Client: What surface does this nanobody cover on its target, an ABC transporter family protein from Bacillota?

Consultant: It covers a patch of helices and neighbouring loops, where leucines and aromatic rings lie among polar and charged side chains. The complexes are models, so every contact and binding outcome is predicted rather than measured.

Client: The target sequence is: MRLLETEKLTKTFGGLTAVSQVDMHVDSGEILGLIGPNGAGKTTFFNLISGLYQPTAGEIIFQNQRVHGFKGYQMAEAGIARTFQNIRLLSSLSVLENVLLGSYTRGKAGLWGAILKGKRVRDEEKRVRQESMEQLELVGLQDYAHQPAGVLSYGQQRKLEIARALAIYPALLLLDEPTAGMNAEEVEEIMSLVRYLKSHNKTIVLIEHNMHLVMNLCERLIVFDHGEKVASGSPQEIQTNPLVIEAYLGKEGDDE

The starting binder is: QLQLQESGPGLVKPSETLSLTCTVSGGSVSNRSYLWSWIRQPPGKGLEWIGHILADIFTFYNPSLENRVTISVDTSKNQFSLKLSSVTAADTAVYYCARIRIDYDSSDTYDYRGQGTLVTVSS

The predicted pose of the binder on its target:
Amino acid sequence: MRLLETEKLTKTFGGLTAVSQVDMHVDSGEILGLIGPNGAGKTTFFNLISGLYQPTAGEIIFQNQRVHGFKGYQMAEAGIARTFQNIRLLSSLSVLENVLLGSYTRGKAGLWGAILKGKRVRDEEKRVRQESMEQLELVGLQDYAHQPAGVLSYGQQRKLEIARALAIYPALLLLDEPTAGMNAEEVEEIMSLVRYLKSHNKTIVLIEHNMHLVMNLCERLIVFDHGEKVASGSPQEIQTNPLVIEAYLGKEGDDE
Amino acid sequence: QLQLQESGPGLVKPSETLSLTCTVSGGSVSNRSYLWSWIRQPPGKGLEWIGHILADIFTFYNPSLENRVTISVDTSKNQFSLKLSSVTAADTAVYYCARIRIDYDSSDTYDYRGQGTLVTVSS
């Protein structure tokens, strides 16, 4: 079943077309990898489907609803959550409080609280706190819940960022280079976490350059180059695709 | 252009309640993209956060102060307020209201801060 679909999705910044007429889909329950050279349009694509950027043209269809033009909070309300390439945690707040922010900054929980003041607000707060603890348990950080987020290791902060994204109970989770800067052991922990989340009915799209992760975790890949989708298929099919090889060879030569 | 201005008494007697108000202009205290914060700087020390409020929905308090602190919002006046009960000389500080952007670029860095107001706790 198709959870997300894009049709001719396009984003232009002045004279630069960062994402050009991209047609793609995500099926419920899959782990889809989004790969390609740096500057190929992957992060811009994530920004479009998370509502941080508005498309210049084309459509985004999520759970059979047209959502192109939705702002970030509307995408979150619809069930799309993401992490970012750089960690975005409030280091003075507790681990649990960082998860709580995910519920109220992107979801509808705060709307209900504002309407139903008083006792209902306190009952809602208790519910969101319990739900946030459940998200911490999913990522294995429950024992750190009441410590400041700043005391966590880099790998733990990545897991916390995932837990915060999970706070709105998303149907689609977007992970932006979740293993960046990690050693091999930490990469394996993130892979295990992603498999665990999939087994709990999450649909996951991730941007990665770690080919070990990509080849062993993702069921399907989409390759971006110069703002376009140039290939789609299984990791094995993509590994030998001439257009994919050319895209990476050209990028390496352009790094000069 | 966003402006934050603290107001309230500069002298508070021990055991009483310190009460400050921050008036926000050029923005809205109801905007869920921001935390509205109280911080303080005791003499000779670094900044210490007191608490944050997300619109009129959630408050987050420094654990060292949480039994004595209340932060609230008045959306009609576009203000948020601090009450710190049972004050002692240790609560003497310059008090600032501030804003944290939380739209996934956030850190502990306050993007706007008021000019501050000295509150002295003394007999």

The first trial changes binder Arg32 to Tyr in CDR1. The arginine grazes target Tyr104, Thr105, Gly110 and Leu111. How does the mutation affect recognition?

Consultant: Predicted recognition suffers. The variant has no reliable modelled position on the target, so contacts cannot explain why.

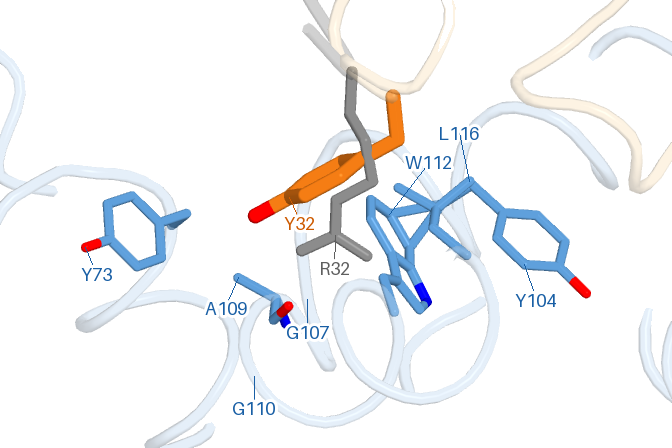
Arg32 to Tyr near target Tyr104 and Gly110, with the old side chain gray, the new one orange and target residues blue. These views use one predicted model apiece and draw its polar contacts as dashes; the description keeps to bonds found in a majority of the models.

Client: Binder Leu35, also in CDR1, lightly touches target Leu90 and Leu101. Does Leu35 to Tyr make the association less stable?

Consultant: Yes, it is predicted to be less stable. No dependable pose emerges, though a larger, more polar ring may fit poorly beside those leucines.

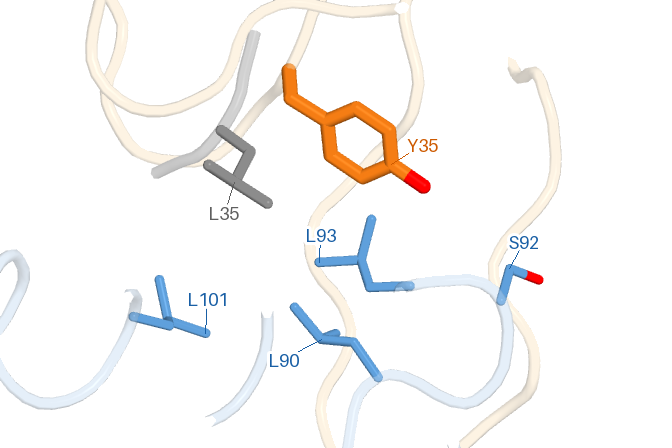
Leu35 to Tyr, beside target Leu90, Leu93 and Leu101.

Client: What's the verdict on Arg32 to Gly, removing the binder side chain that skims target Tyr104 and Leu111?

Consultant: Unfavorable: weaker predicted binding, with the placement uncertain. Since both tyrosine and glycine fall short, arginine's reach or charge may matter.

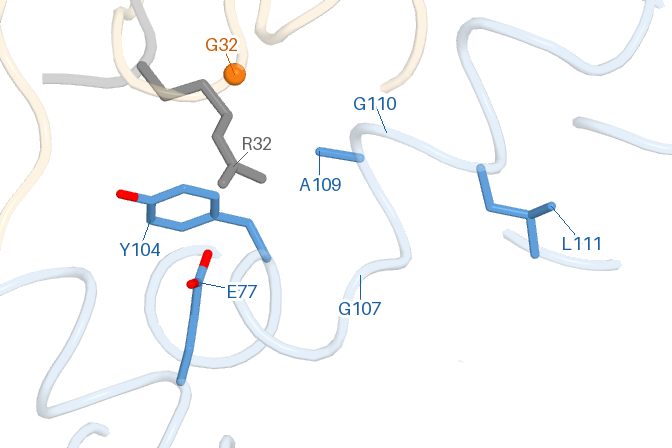
Arg32 to Gly, near target Tyr104, Gly110 and Leu111.

Client: In CDR2, binder His52 brushes target Leu93, while binder Phe60 rests against target Leu93, Glu97, Leu100 and Leu101. Does His52 to Trp with Phe60 to Tyr improve on the working design?

Consultant: No, predicted binding declines, and the start remains the working design. The pose is unresolved, and neither mutation can be blamed separately.

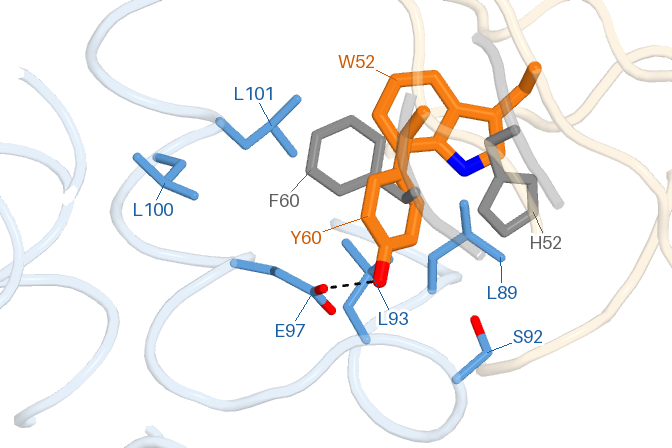
His52 to Trp and Phe60 to Tyr, near target Leu93, Glu97 and Leu101.

Client: Binder Asp108 in CDR3 hydrogen-bonds to target Ser91 and Ser92. In what direction, if any, does Asp108 to Asn move binding?

Consultant: Predicted binding stays put, so Asp108 remains. Asparagine instead bonds to the backbone of target Leu89 and leans on target Leu90. A salt bridge forms between binder Asp56 and target Lys117, while one between binder Asp105 and target Arg88 disappears. These exchanges may cancel out.

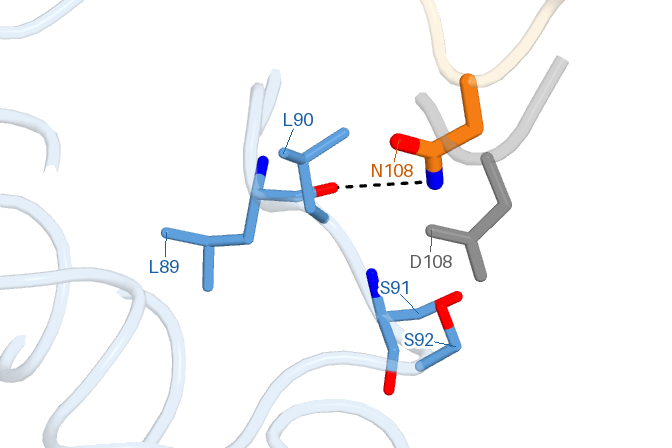
Asp108 to Asn, beside target Leu89, Leu90, Ser91 and Ser92.

Client: In the working design, Asp105 in CDR3 has that salt bridge to target Arg88. What does Asp105 to Gly do to recognition?

Consultant: Predicted recognition improves, and this becomes the working design. Glycine only grazes target Phe84, Arg88 and Arg164. However, binder Ile100 and Ser106 now meet target Leu90, and Ser106 makes a backbone-to-backbone hydrogen bond with target Leu89. Glycine's flexibility probably lets the loop settle in a way that outweighs the salt bridge.

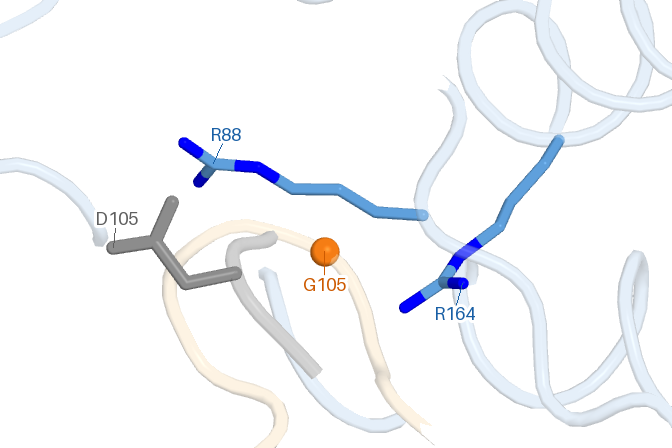
Asp105 to Gly near target Arg88 and Arg164, with the old binder laid onto the new pose.

Client: Binder Val29 in CDR1 has no lasting target contact. Does Val29 to Ile destabilise the association?

Consultant: No, computed stability is about the same, and valine stays. Isoleucine makes no consistent contact either, which probably explains it.

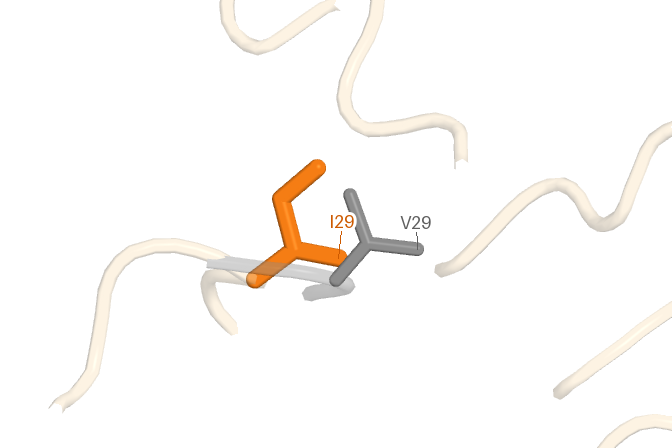
Val29 to Ile, with no target residue close enough to draw.

Client: Binder Arg32 now lies against target Tyr73. What's the verdict on Arg32 to Ile?

Consultant: Unfavorable: binding is expected to weaken. Isoleucine just brushes target Tyr104 and Thr105, and binder Ser106 loses its contacts with target Leu89, Leu90 and Arg164. The CDR1 mutation seems to disturb how CDR3 sits.

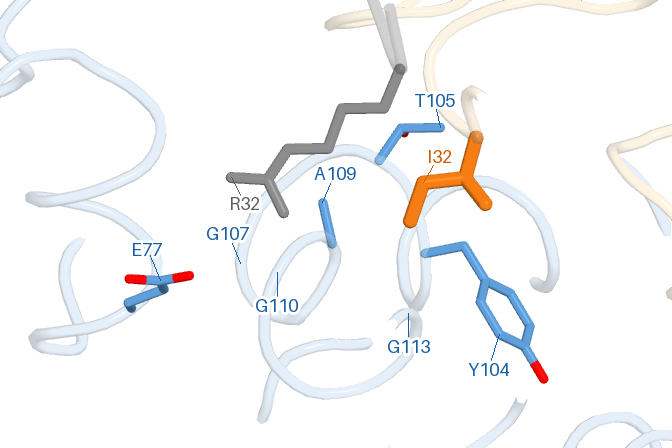
Arg32 to Ile, near target Tyr104 and Thr105.

Client: Does Arg32 to Trp, replacing that same neighbour of target Tyr73, bind better than the working design?

Consultant: No, predicted binding declines, so arginine stays. Tryptophan does lie against target Tyr104 and Ala109, but its bulk apparently cannot replace a flexible, charged side chain rich in hydrogen-bond donors.

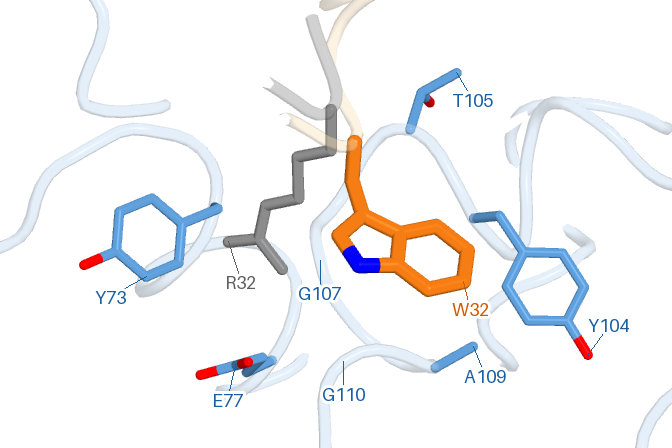
Arg32 to Trp, near target Tyr73, Tyr104 and Ala109.

Client: Binder Ser106 in CDR3 pairs with the backbone of target Leu89, touches target Leu90 and hydrogen-bonds to target Arg164. Which way does Ser106 to Ala move binding?

Consultant: Upward, in the prediction, and alanine joins the working design. It keeps the backbone bond and the Leu90 contact while giving up the bond to Arg164. A small nonpolar group may suit this leucine-lined spot better than a hydroxyl, which is costly to take out of water.

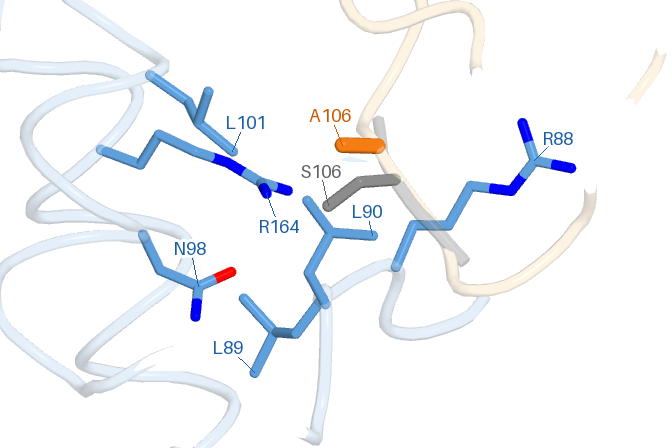
Ser106 to Ala, near target Leu89, Leu90 and Arg164.

Client: Next along the binder, Ser107 lightly touches target Leu89 and Leu90. How does Ser107 to Gly affect recognition?

Consultant: Predicted recognition suffers, so serine stays. Glycine skims the same residues plus target Arg88, so the contacts offer little explanation. Extra flexibility here may loosen the loop.

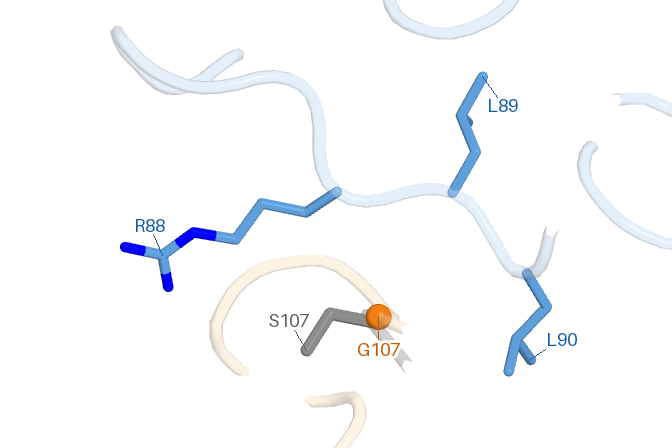
Ser107 to Gly, beside target Arg88, Leu89 and Leu90.

Client: Binder Phe58 in CDR2 rests on target Glu125. Does Phe58 to Leu make the association less stable?

Consultant: No, modelled stability is about the same, and the working design is unchanged. Leucine meets target Tyr104. Binder Ile57 gains contact with target Gly110, and the binder's own Tyr104 with target Arg106, while binder Leu35 loses target Leu101. The gains and losses plausibly balance.

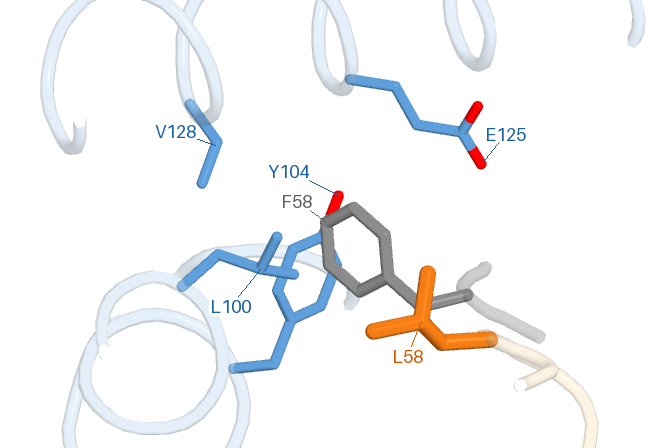
Phe58 to Leu, near target Tyr104, Glu125 and Val128.

Client: Binder Leu35 sits against target Leu101, and binder Ala106 against target Leu89 and Leu90. What's the verdict on Leu35 to Trp with Ala106 to Gln?

Consultant: Strongly unfavorable: much weaker predicted binding, with no trustworthy pose. Both mutations add bulk, so crowding is plausible, but their effects cannot be separated.

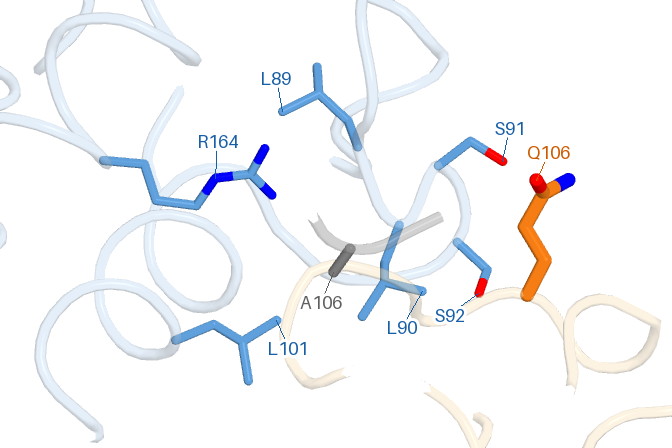
Ala106 to Gln near target Leu89, Leu90 and Arg164, with the variant laid onto the earlier design's pose.

Client: In CDR2, binder Leu54 contacts target Tyr104, and binder Phe60 covers target Leu93, Glu97 and Leu101. Does Leu54 to Phe with Phe60 to Trp improve on the working design?

Consultant: No, predicted binding declines sharply. Both positions keep their partners, and tryptophan even adds a hydrogen bond to Glu97, so the contacts don't explain the drop. One or both larger rings may strain the fit.

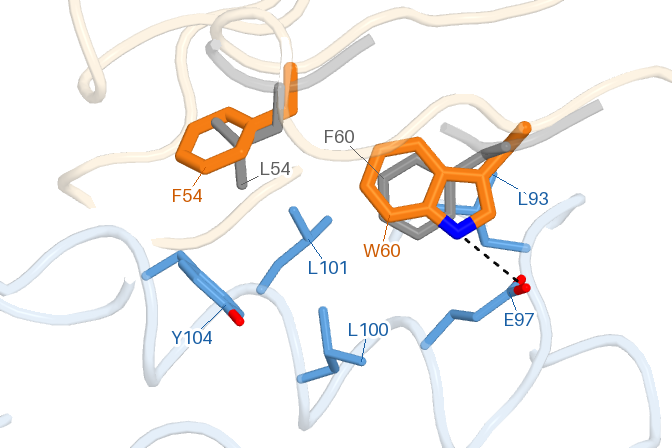
Leu54 to Phe and Phe60 to Trp, near target Leu93, Glu97, Leu101 and Tyr104.

Client: The binder's Tyr104, in CDR3, lies against target Leu52 and Phe84. Where does Tyr104 to Val move binding?

Consultant: It stays put in the prediction, and tyrosine remains. Valine keeps Leu52, loses Phe84 and makes a backbone hydrogen bond to target Arg88, while binder Arg32 gains contact with target Trp112. These additions may compensate for the missing ring.

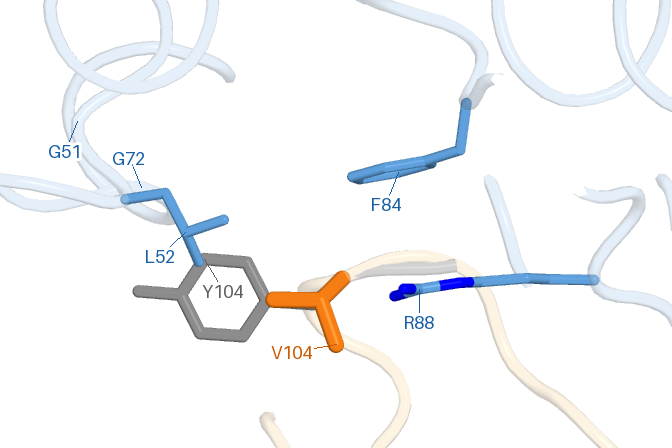
Binder Tyr104 to Val, near target Leu52, Phe84 and Arg88.

Client: Neither binder Ser33 in CDR1 nor Asp103 in CDR3 consistently touches the target. How do Ser33 to Phe and Asp103 to Thr together affect recognition?

Consultant: Predicted recognition looks essentially the same, so neither is kept. Phenylalanine reaches target Tyr73, Glu77 and Thr105, and threonine meets target Gly72 and Tyr73. Binder Ile100 loses target Leu90, however, which may offset the added coverage.

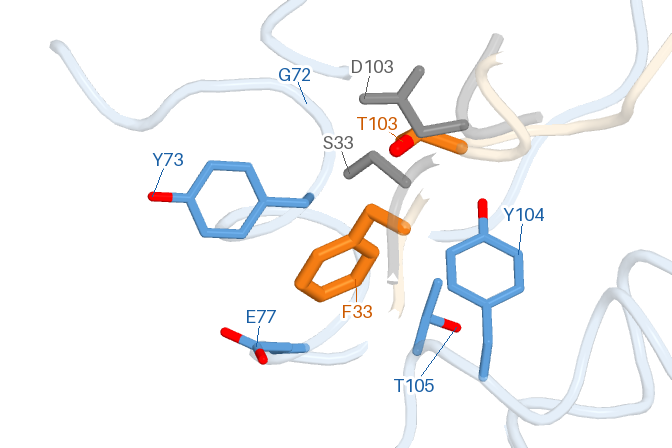
Ser33 to Phe and Asp103 to Thr, near target Gly72, Tyr73, Glu77 and Thr105.

Client: Binder Phe58 rests on target Glu125, and binder Ile102 in CDR3 grazes target Leu101. Does Phe58 to Leu with Ile102 to Val make the association less stable?

Consultant: No, it is predicted to become more stable, and both enter the working design. Leucine meets target Tyr104, valine meets target Thr105, and binder Asp103 gains a backbone hydrogen bond to target Arg106. Since Phe58 to Leu alone changes little, the smaller valine probably tips the balance, though it may need the leucine alongside it.

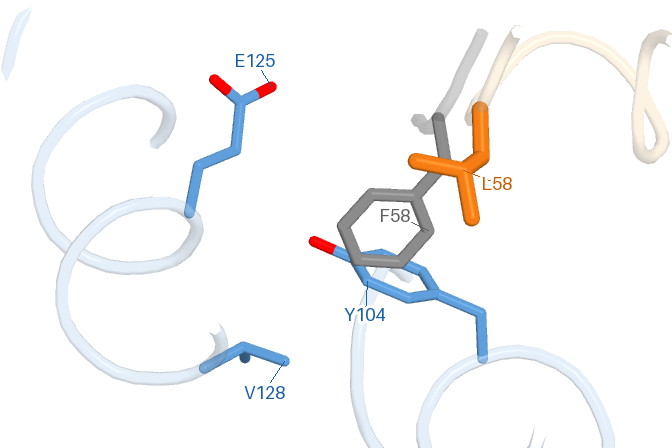
Phe58 to Leu, near target Tyr104, Glu125 and Val128.

Client: Which design is best overall?

Consultant: The one carrying Phe58 to Leu, Ile102 to Val, Asp105 to Gly and Ser106 to Ala. Its predicted binding is far better than the start's, with moderate confidence in the modelled interface.

Its sequence is: QLQLQESGPGLVKPSETLSLTCTVSGGSVSNRSYLWSWIRQPPGKGLEWIGHILADILTFYNPSLENRVTISVDTSKNQFSLKLSSVTAADTAVYYCARIRVDYGASDTYDYRGQGTLVTVSS

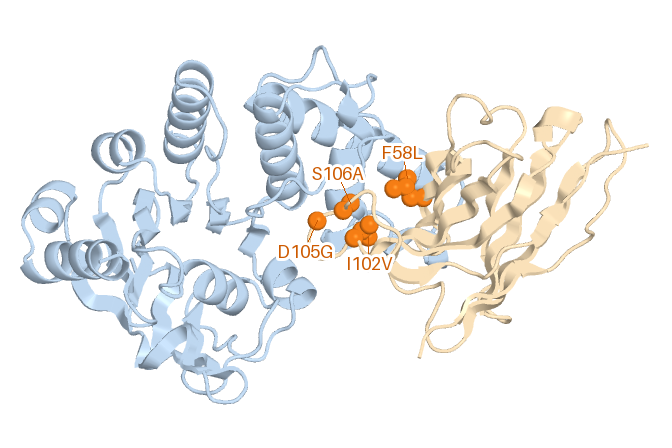
The whole final complex, with the target pale blue, the binder pale orange and side chains that differ from the start as orange spheres.

Client: So what does this target want from a binder?

Consultant: The predictions favor a CDR3 that fits closely along the target loop from Arg88 to Ser91. Binder Gly105 and Ala106 keep that stretch small, binder Tyr104 and Ala106 supply backbone hydrogen bonds, binder Ile100 covers target Leu90, and binder Asp108 bonds to target Ser91.

Nearby, they favor hydrophobic side chains of the right size. Binder Leu54, Ile57 and Leu58 gather around target Tyr104, binder Val102 meets target Thr105, and binder Phe60 and framework Trp49 cover target Leu93. At binder position 32, arginine beats every replacement tried, and in the final model it hydrogen-bonds to the backbone of target Tyr104, Ala109 and Gly110.

In the binder, the predictions disfavor tyrosine at 35, glycine at 107, and the paired enlargements at 52 and 60, 54 and 60, or 35 and 106. Extra contacts alone do not ensure better predicted binding here; how well the loops fit appears to matter more.